The surface that the binder covers is a largely nonpolar stretch of helices, bordered by charged side chains and by loops that carry proline, histidine and arginine. It belongs to a DUF1652 domain-containing protein from an unclassified Pseudomonas, and the sequence used may be a single domain of that protein. The binder is an 83-residue minibinder with four helices.

Target sequence: MLLSHADLRHIMETAFVPSLCKCTITADGLMSLELSHPRTQAEEFSLSGIPVAQLDTGRAIASLVLGIREEVRLRQVARPLRAMHQA

Starting binder: SFKDKLIHELQYQQFKGLVADAKEYVAMSDEPQEVKDYFSEELDRVLEAVRAEGAEAGLKLMRKIAKKNPKIRAFVEELIGPN

Modelled complex:
């Protein structure tokens, strides 16, 4: 399975909808991600230095996406979604 | 295509969580039970739309449902953004 850097960026940038995802990949094949809340634009997550060579299967990509989603949920433990607006 | 199929599955799983959160909000609200039941059923249609047509269809339908009630609209806009 072969994915271009453009294809990989597109997958990552659409996987977290409605969260805003900025994905960049260096010429050396290192990926960075920055997720922002769709209303407040507050940073929900960022990660850099991911070797895209490790993202060569759908399973690898899905595992990464799932891990990021779980990390975002854990960071939200102290601020429930409802309280974020009602405070 | 492989890319499109992967994107669709990732988005569907994301929306399962979003719809579950919205249904919980509705269930915990002060609205009459018939209003709660109505919106819960409407929110189930969001998942059907995502499965059939993808995330854009899901977002559009979710906003349409929310327009019918100001409190639900405010919560939905927190979840998915105003547009």

All structures and binding effects described here are computed, and none has been measured. Each variant adds script-chosen mutations to the working design, initially the starting binder, and replaces it only if predicted to bind better. Mutated residues always belong to the binder.

## Variant 1: positions 18 and 78

With Leu18 to Tyr in helix 1 and Glu78 to His in helix 4, the modelled interface deteriorates sharply. Leu18 originally rests against the target's Pro18, while Glu78 forms a salt bridge with target Arg39 and a backbone hydrogen bond to His37. The variant cannot be placed reliably, so its contacts are unknown. Added bulk or lost negative charge could be responsible.

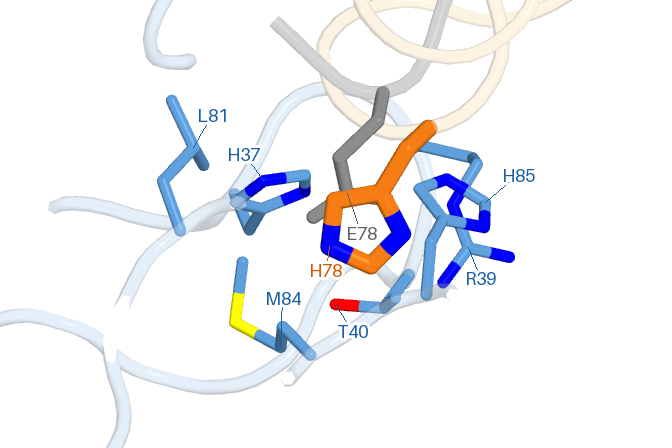
Glu78 to His, overlaid on the earlier pose near target His37 and Arg39, with the old side chain gray, the new one orange and target residues blue. Dashes in these pictures mark polar contacts in a single prediction; the text follows the consensus of the predictions, so the two can differ.

## Variant 2: positions 6 and 15

Leu6 to Gln and Phe15 to Met, both in helix 1, are predicted to weaken binding greatly. Leu6 lies against target Ile11 and Ile61, whereas Phe15 only grazes Val17. No dependable binding geometry emerges. A polar amide plausibly suits the isoleucines poorly, although the methionine may contribute too.

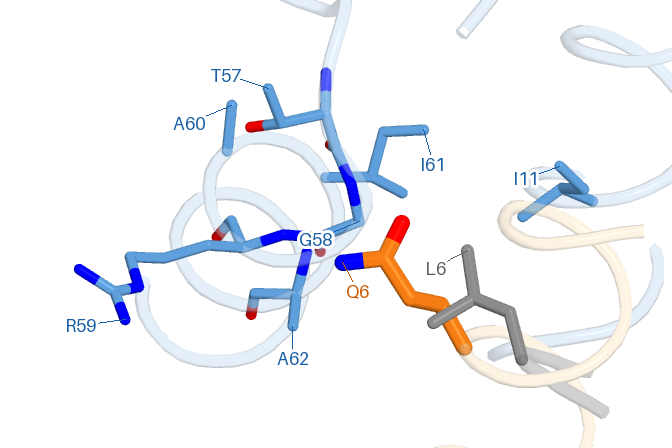
Leu6 to Gln, overlaid on the earlier pose near target Ile11 and Ile61.

## Variant 3: positions 74 and 78

The modelled interface deteriorates when helix 4 receives Ala74 to Glu and Glu78 to Arg. Position 74 has no lasting target contact in either form. Arg78 keeps the backbone hydrogen bond to target His37 but loses the salt bridge with Arg39. Replacing an attraction with like charges is the likely cost, though it is not tested alone.

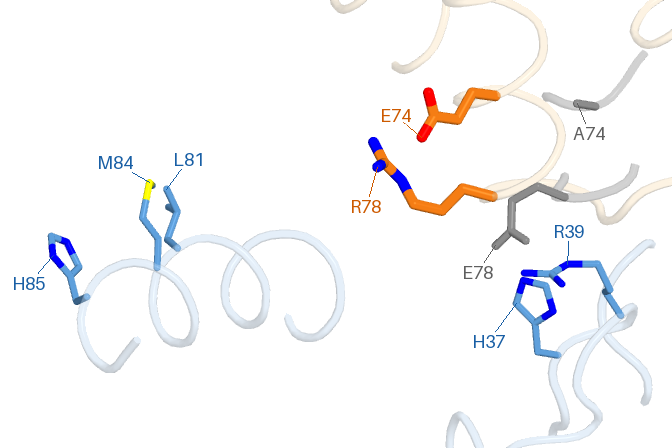
Glu78 to Arg and Ala74 to Glu, with target His37 and Arg39.

## Variant 4: positions 10 and 77

Leu10 to Val in helix 1, paired with Glu77 to Leu in helix 4, gives a large predicted loss of binding. Leu10 nestles among target Ala15, Ala62 and Val65, with a backbone hydrogen bond to Arg69, while Glu77 only brushes Arg39. The new pose is uncertain. Valine may be too short for this patch, and its branching near the backbone is less favorable in a helix.

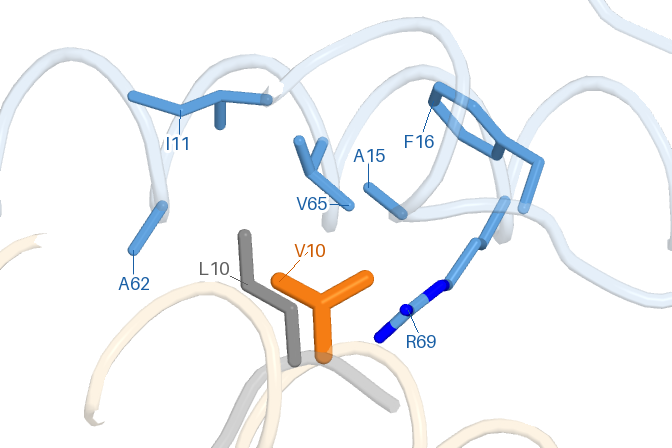
Leu10 to Val, overlaid on the earlier pose near target Ala15, Ala62, Val65 and Arg69.

## Variant 5: positions 14 and 78

Gln14 to Val in helix 1 and Glu78 to His in helix 4 are predicted to weaken binding severely. Gln14 hydrogen-bonds to target Arg69 and the backbone of Phe16 and Val17, which a valine side chain cannot do. However, the variant has no trustworthy pose and shares its histidine with variant 1, so losing the Glu78 salt bridge may matter more.

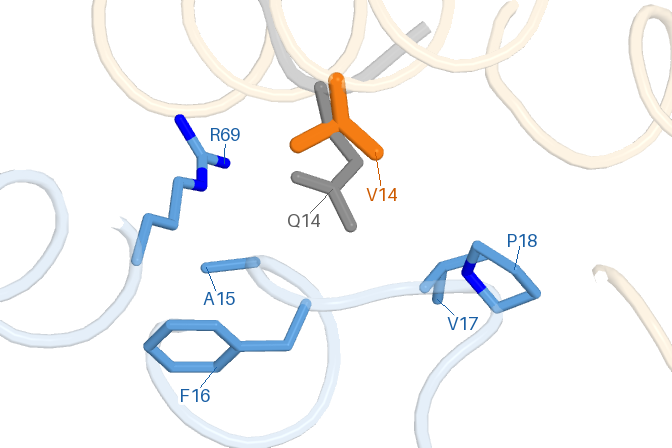
Gln14 to Val, overlaid on the earlier pose near target Phe16, Val17 and Arg69.

## Variant 6: positions 7 and 21

After Ile7 to Leu and Asp21 to Arg in helix 1, the modelled interface deteriorates markedly. Ile7 sits against target His10 and Ile11, and Asp21 is only marginally in touch with Leu81. The variant's placement is unresolved. Leucine preserves the nonpolar character, so the charge reversal near an arginine-rich target is a reasonable suspect.

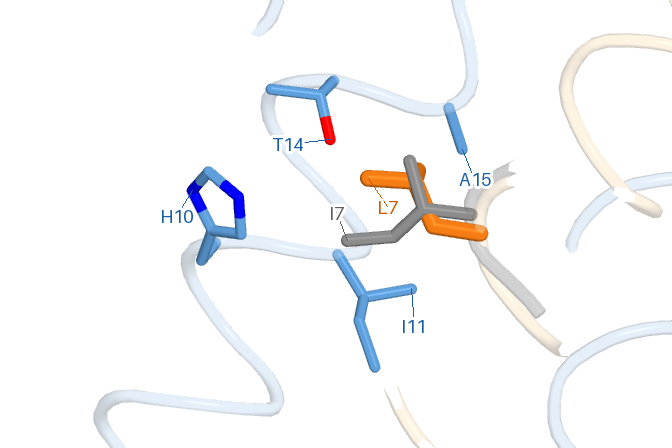
Ile7 to Leu, with target His10 and Ile11.

## Variant 7: positions 25 and 28

Tyr25 to Phe and Met28 to Glu, late in helix 1, leave predicted binding essentially unchanged. Neither position engages the target consistently before or after, which may explain why losing a hydroxyl and adding a charge are tolerated. The starting binder remains the working design.

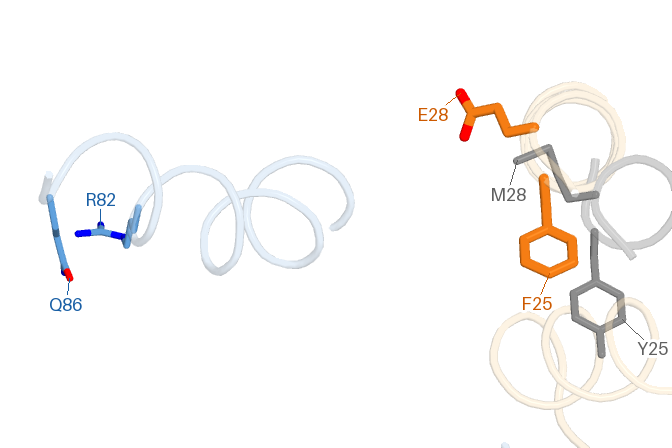
Tyr25 to Phe and Met28 to Glu, with target Arg82 and Gln86.

## Variant 8: positions 42 and 68

With Glu42 to Met in helix 2 and Lys68 to Arg in a loop, the modelled interface improves. Neither site holds a stable target contact in either design. Elsewhere, the binder's Phe15 settles against target Val17 and Pro18, while Gln14 loses its hydrogen bond to the Val17 backbone. The effect therefore seems indirect, perhaps a small repositioning of helix 1. Both mutations enter the working design.

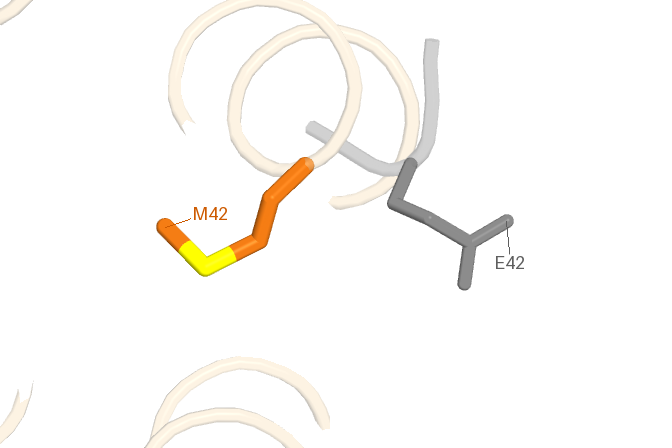
Glu42 to Met, with no target residue close enough to be drawn.

## Variant 9: positions 8 and 16

His8 to Leu and Lys16 to Gln, both in helix 1, are predicted to strengthen binding. Old and new residues alike lack persistent target contacts, so the interface offers no explanation. Leucine favors helices more than histidine does and might steady this one, but that is conjecture. The pair is carried forward.

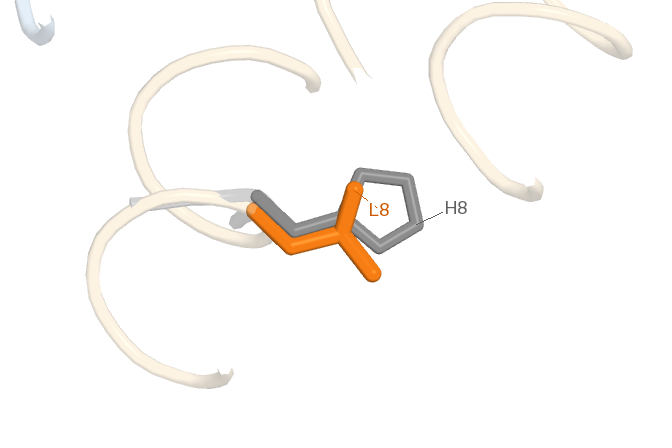
His8 to Leu, with no target residue within drawing range.

## Variant 10: positions 55 and 82

Predicted binding falls steeply with Ala55 to Phe in helix 3 and Pro82 to Ala in the terminal loop. In the working design, Ala55 meets target Val17 and Pro82 leans on Arg39. No reliable pose is found for the variant. A phenyl ring may not fit where a methyl group sits, and removing proline may loosen the tail.

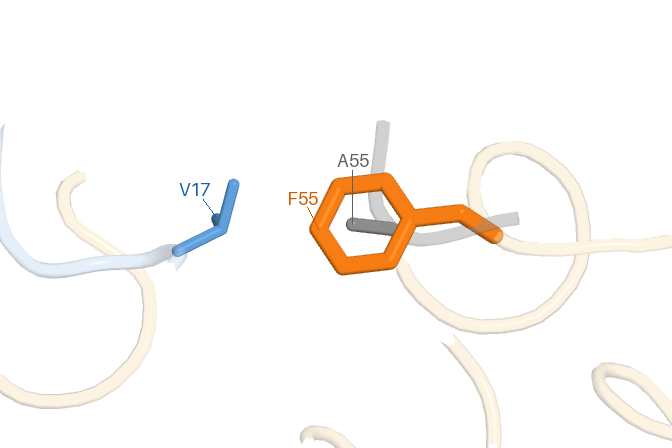
Ala55 to Phe, beside target Val17.

## Variant 11: positions 6 and 77

Leu6 to Arg in helix 1 and Glu77 to Ala in helix 4 make the modelled interface deteriorate drastically. Arginine brings charge to the position facing target Ile11 and Ile61, and alanine removes an acid at the fringe of Arg39. The pose is again uncertain. A polar mismatch at position 6 would agree with variant 2, although Glu77 is also lost in variant 4 and cannot be dismissed.

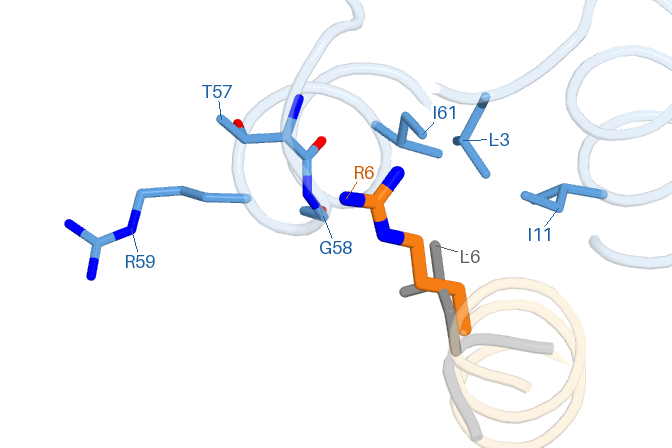
Leu6 to Arg, overlaid on the earlier pose near target Ile11 and Ile61.

## Variant 12: positions 14 and 23

Gln14 to Gly and Lys23 to Phe in helix 1 make little difference to predicted binding. Glycine gives up the glutamine's packing and hydrogen bonds with target Phe16 and Arg69, retaining only a faint contact with Arg69. The binder's Phe15 also leaves Val17, and position 23 has no regular target partner either way. Unless Phe23 compensates, Gln14 appears less important than its contacts suggest. Neither mutation is kept.

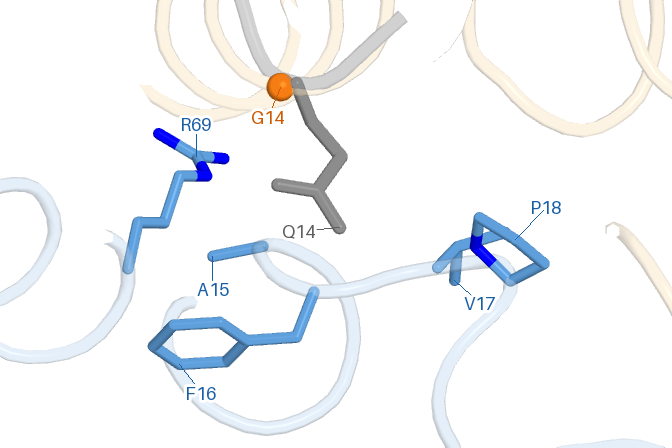
Gln14 to Gly, with target Phe16, Val17 and Arg69.

## Variant 13: positions 6 and 21

A large deterioration of the modelled interface follows Leu6 to Val and Asp21 to Thr in helix 1. Valine stays nonpolar but may fall short of target Ile11 and Ile61. Threonine cannot maintain the salt bridge that Asp21 forms with target Arg73 in the current working design. With the variant's position in doubt, either loss could account for the result.

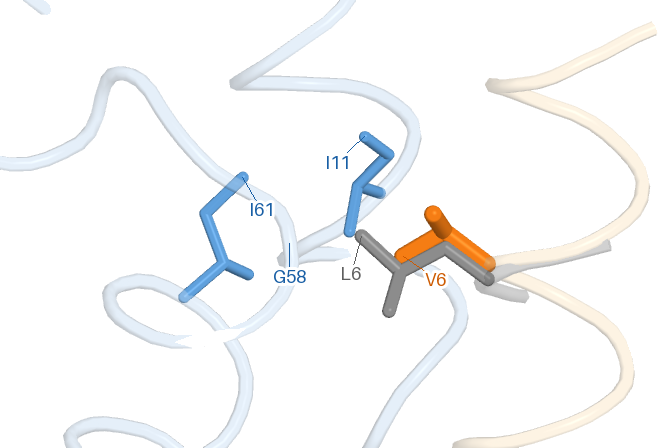
Leu6 to Val, with target Ile11, Gly58 and Ile61.

## Variant 14: positions 25 and 81

Tyr25 to Ala in helix 1 and Gly81 to Lys in the terminal loop are predicted to weaken binding substantially. Alanine loses the packing that Tyr25 now makes with target Met84 and His85. Where Gly81 only skims target Pro38 and Arg39, lysine lies against His37 and Pro38, hydrogen-bonds to Ser19 and forms a salt bridge with Glu44. Meanwhile, the binder's Gln14 parts from target Phe16, and Leu59 from Val17. The new polar contacts may come at the expense of the overall fit.

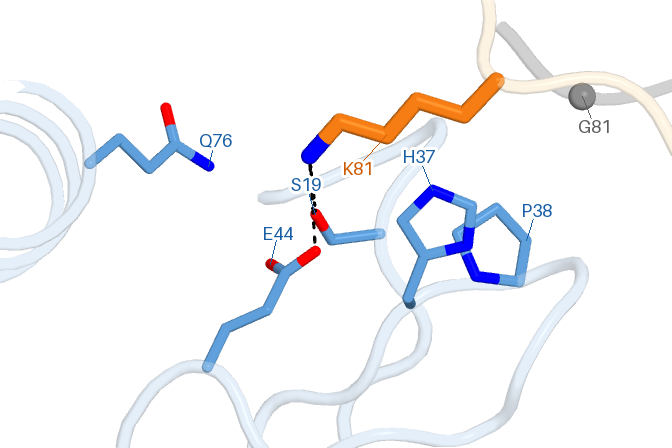
Gly81 to Lys, with the old binder overlaid on the new pose, near target Ser19, His37, Pro38 and Glu44.

## Variant 15: positions 2 and 7

Under Phe2 to Tyr and Ile7 to Leu in helix 1, the modelled interface deteriorates. Phe2 covers target Met1, Leu3 and Gly58, whereas tyrosine keeps Met1, loses Leu3 and hydrogen-bonds to the Gly58 backbone. Leu7 retains the contacts with His10 and Ile11. The binder's Lys3 loses its packing against those residues and Leu6 slips off Ile11, while Gln11 and Gln14 gain hydrogen bonds to target Thr14 and the Val17 backbone, respectively. Those bonds apparently fail to repay the lost packing.

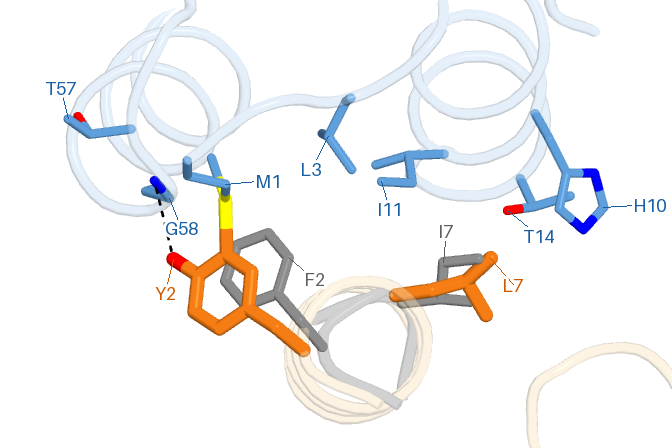
Phe2 to Tyr and Ile7 to Leu, with target Met1, Leu3, His10, Ile11 and Gly58.

## Variant 16: positions 5 and 75

Lys5 to Ala in helix 1, together with Phe75 to Tyr in helix 4, is predicted to strengthen binding. Position 5 has no sustained target contact before or after, and tyrosine gives up the contact of Phe75 with target Met84. The contacts do not explain the gain, though alanine may stabilize the helix. Both mutations join the working design.

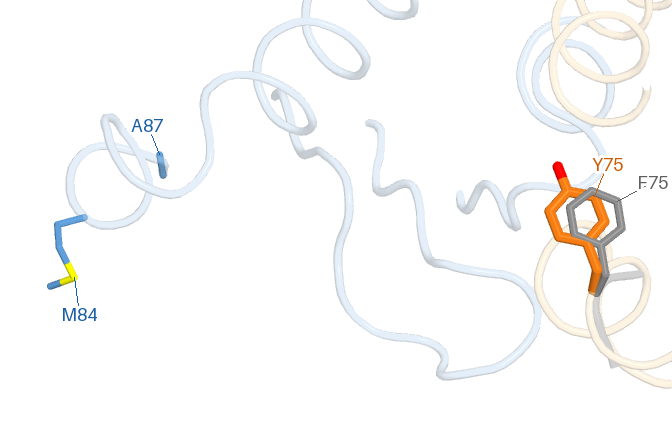
Phe75 to Tyr, with target Met84 and Ala87.

## Variant 17: positions 39 and 73

Phe39 to Tyr in helix 2 and Arg73 to Ile in helix 4 are predicted to weaken binding. Neither binder position makes a consistent target contact in either form, so any cause is probably indirect, perhaps within the binder's own fold. The working design is retained.

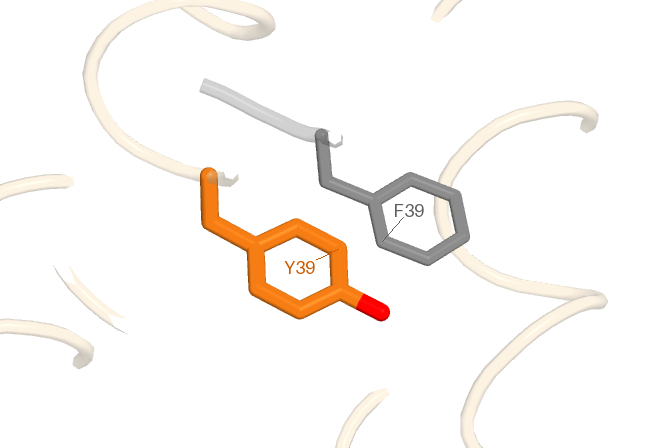
Phe39 to Tyr, with no target residue near enough to be shown.

## The resulting design

The best design is variant 16, which combines Lys5 to Ala, His8 to Leu, Lys16 to Gln, Glu42 to Met, Lys68 to Arg and Phe75 to Tyr. It is predicted to bind far better than the starting binder, with a confidently modelled interface.

Final binder: SFKDALILELQYQQFQGLVADAKEYVAMSDEPQEVKDYFSEMLDRVLEAVRAEGAEAGLKLMRKIAKRNPKIRAYVEELIGPN

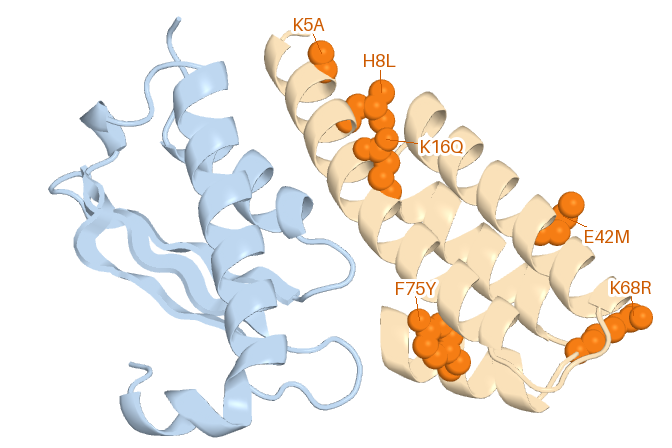
The final complex, with the target pale blue, the binder pale orange and side chains that differ from the start as orange spheres.

None of the retained side chains contacts the target steadily, and because mutations come in pairs, none can be credited individually. The predictions favor preserving the binding face while varying the positions around it.

On helix 1, they favor phenylalanine at position 2 against target Met1, Leu3 and Gly58, leucine at 6 against Ile11 and Ile61, isoleucine at 7 against His10 and Ile11, and leucine at 10 against Ala15, Ala62 and Val65. The binder's Lys3 pairs with target Asp7, an arrangement never tested by mutation. Around target Val17 and Pro18, the modelled fit relies on the nonpolar Phe15, Leu18, Ala55, Leu59 and Ile80. Near target Arg39, the predictions favor an acid at 78 and a tail that keeps Gly81 and Pro82. An acid at 21 also appears preferable, whereas glutamine at 14 seems dispensable.

The changes to avoid, as far as paired mutations reveal them, are polar or charged side chains at 6, shorter ones at 6 or 10, bulky rings at 18 or 55, loss of negative charge near the target's arginines, and new hydrogen bonds gained at the expense of nonpolar packing.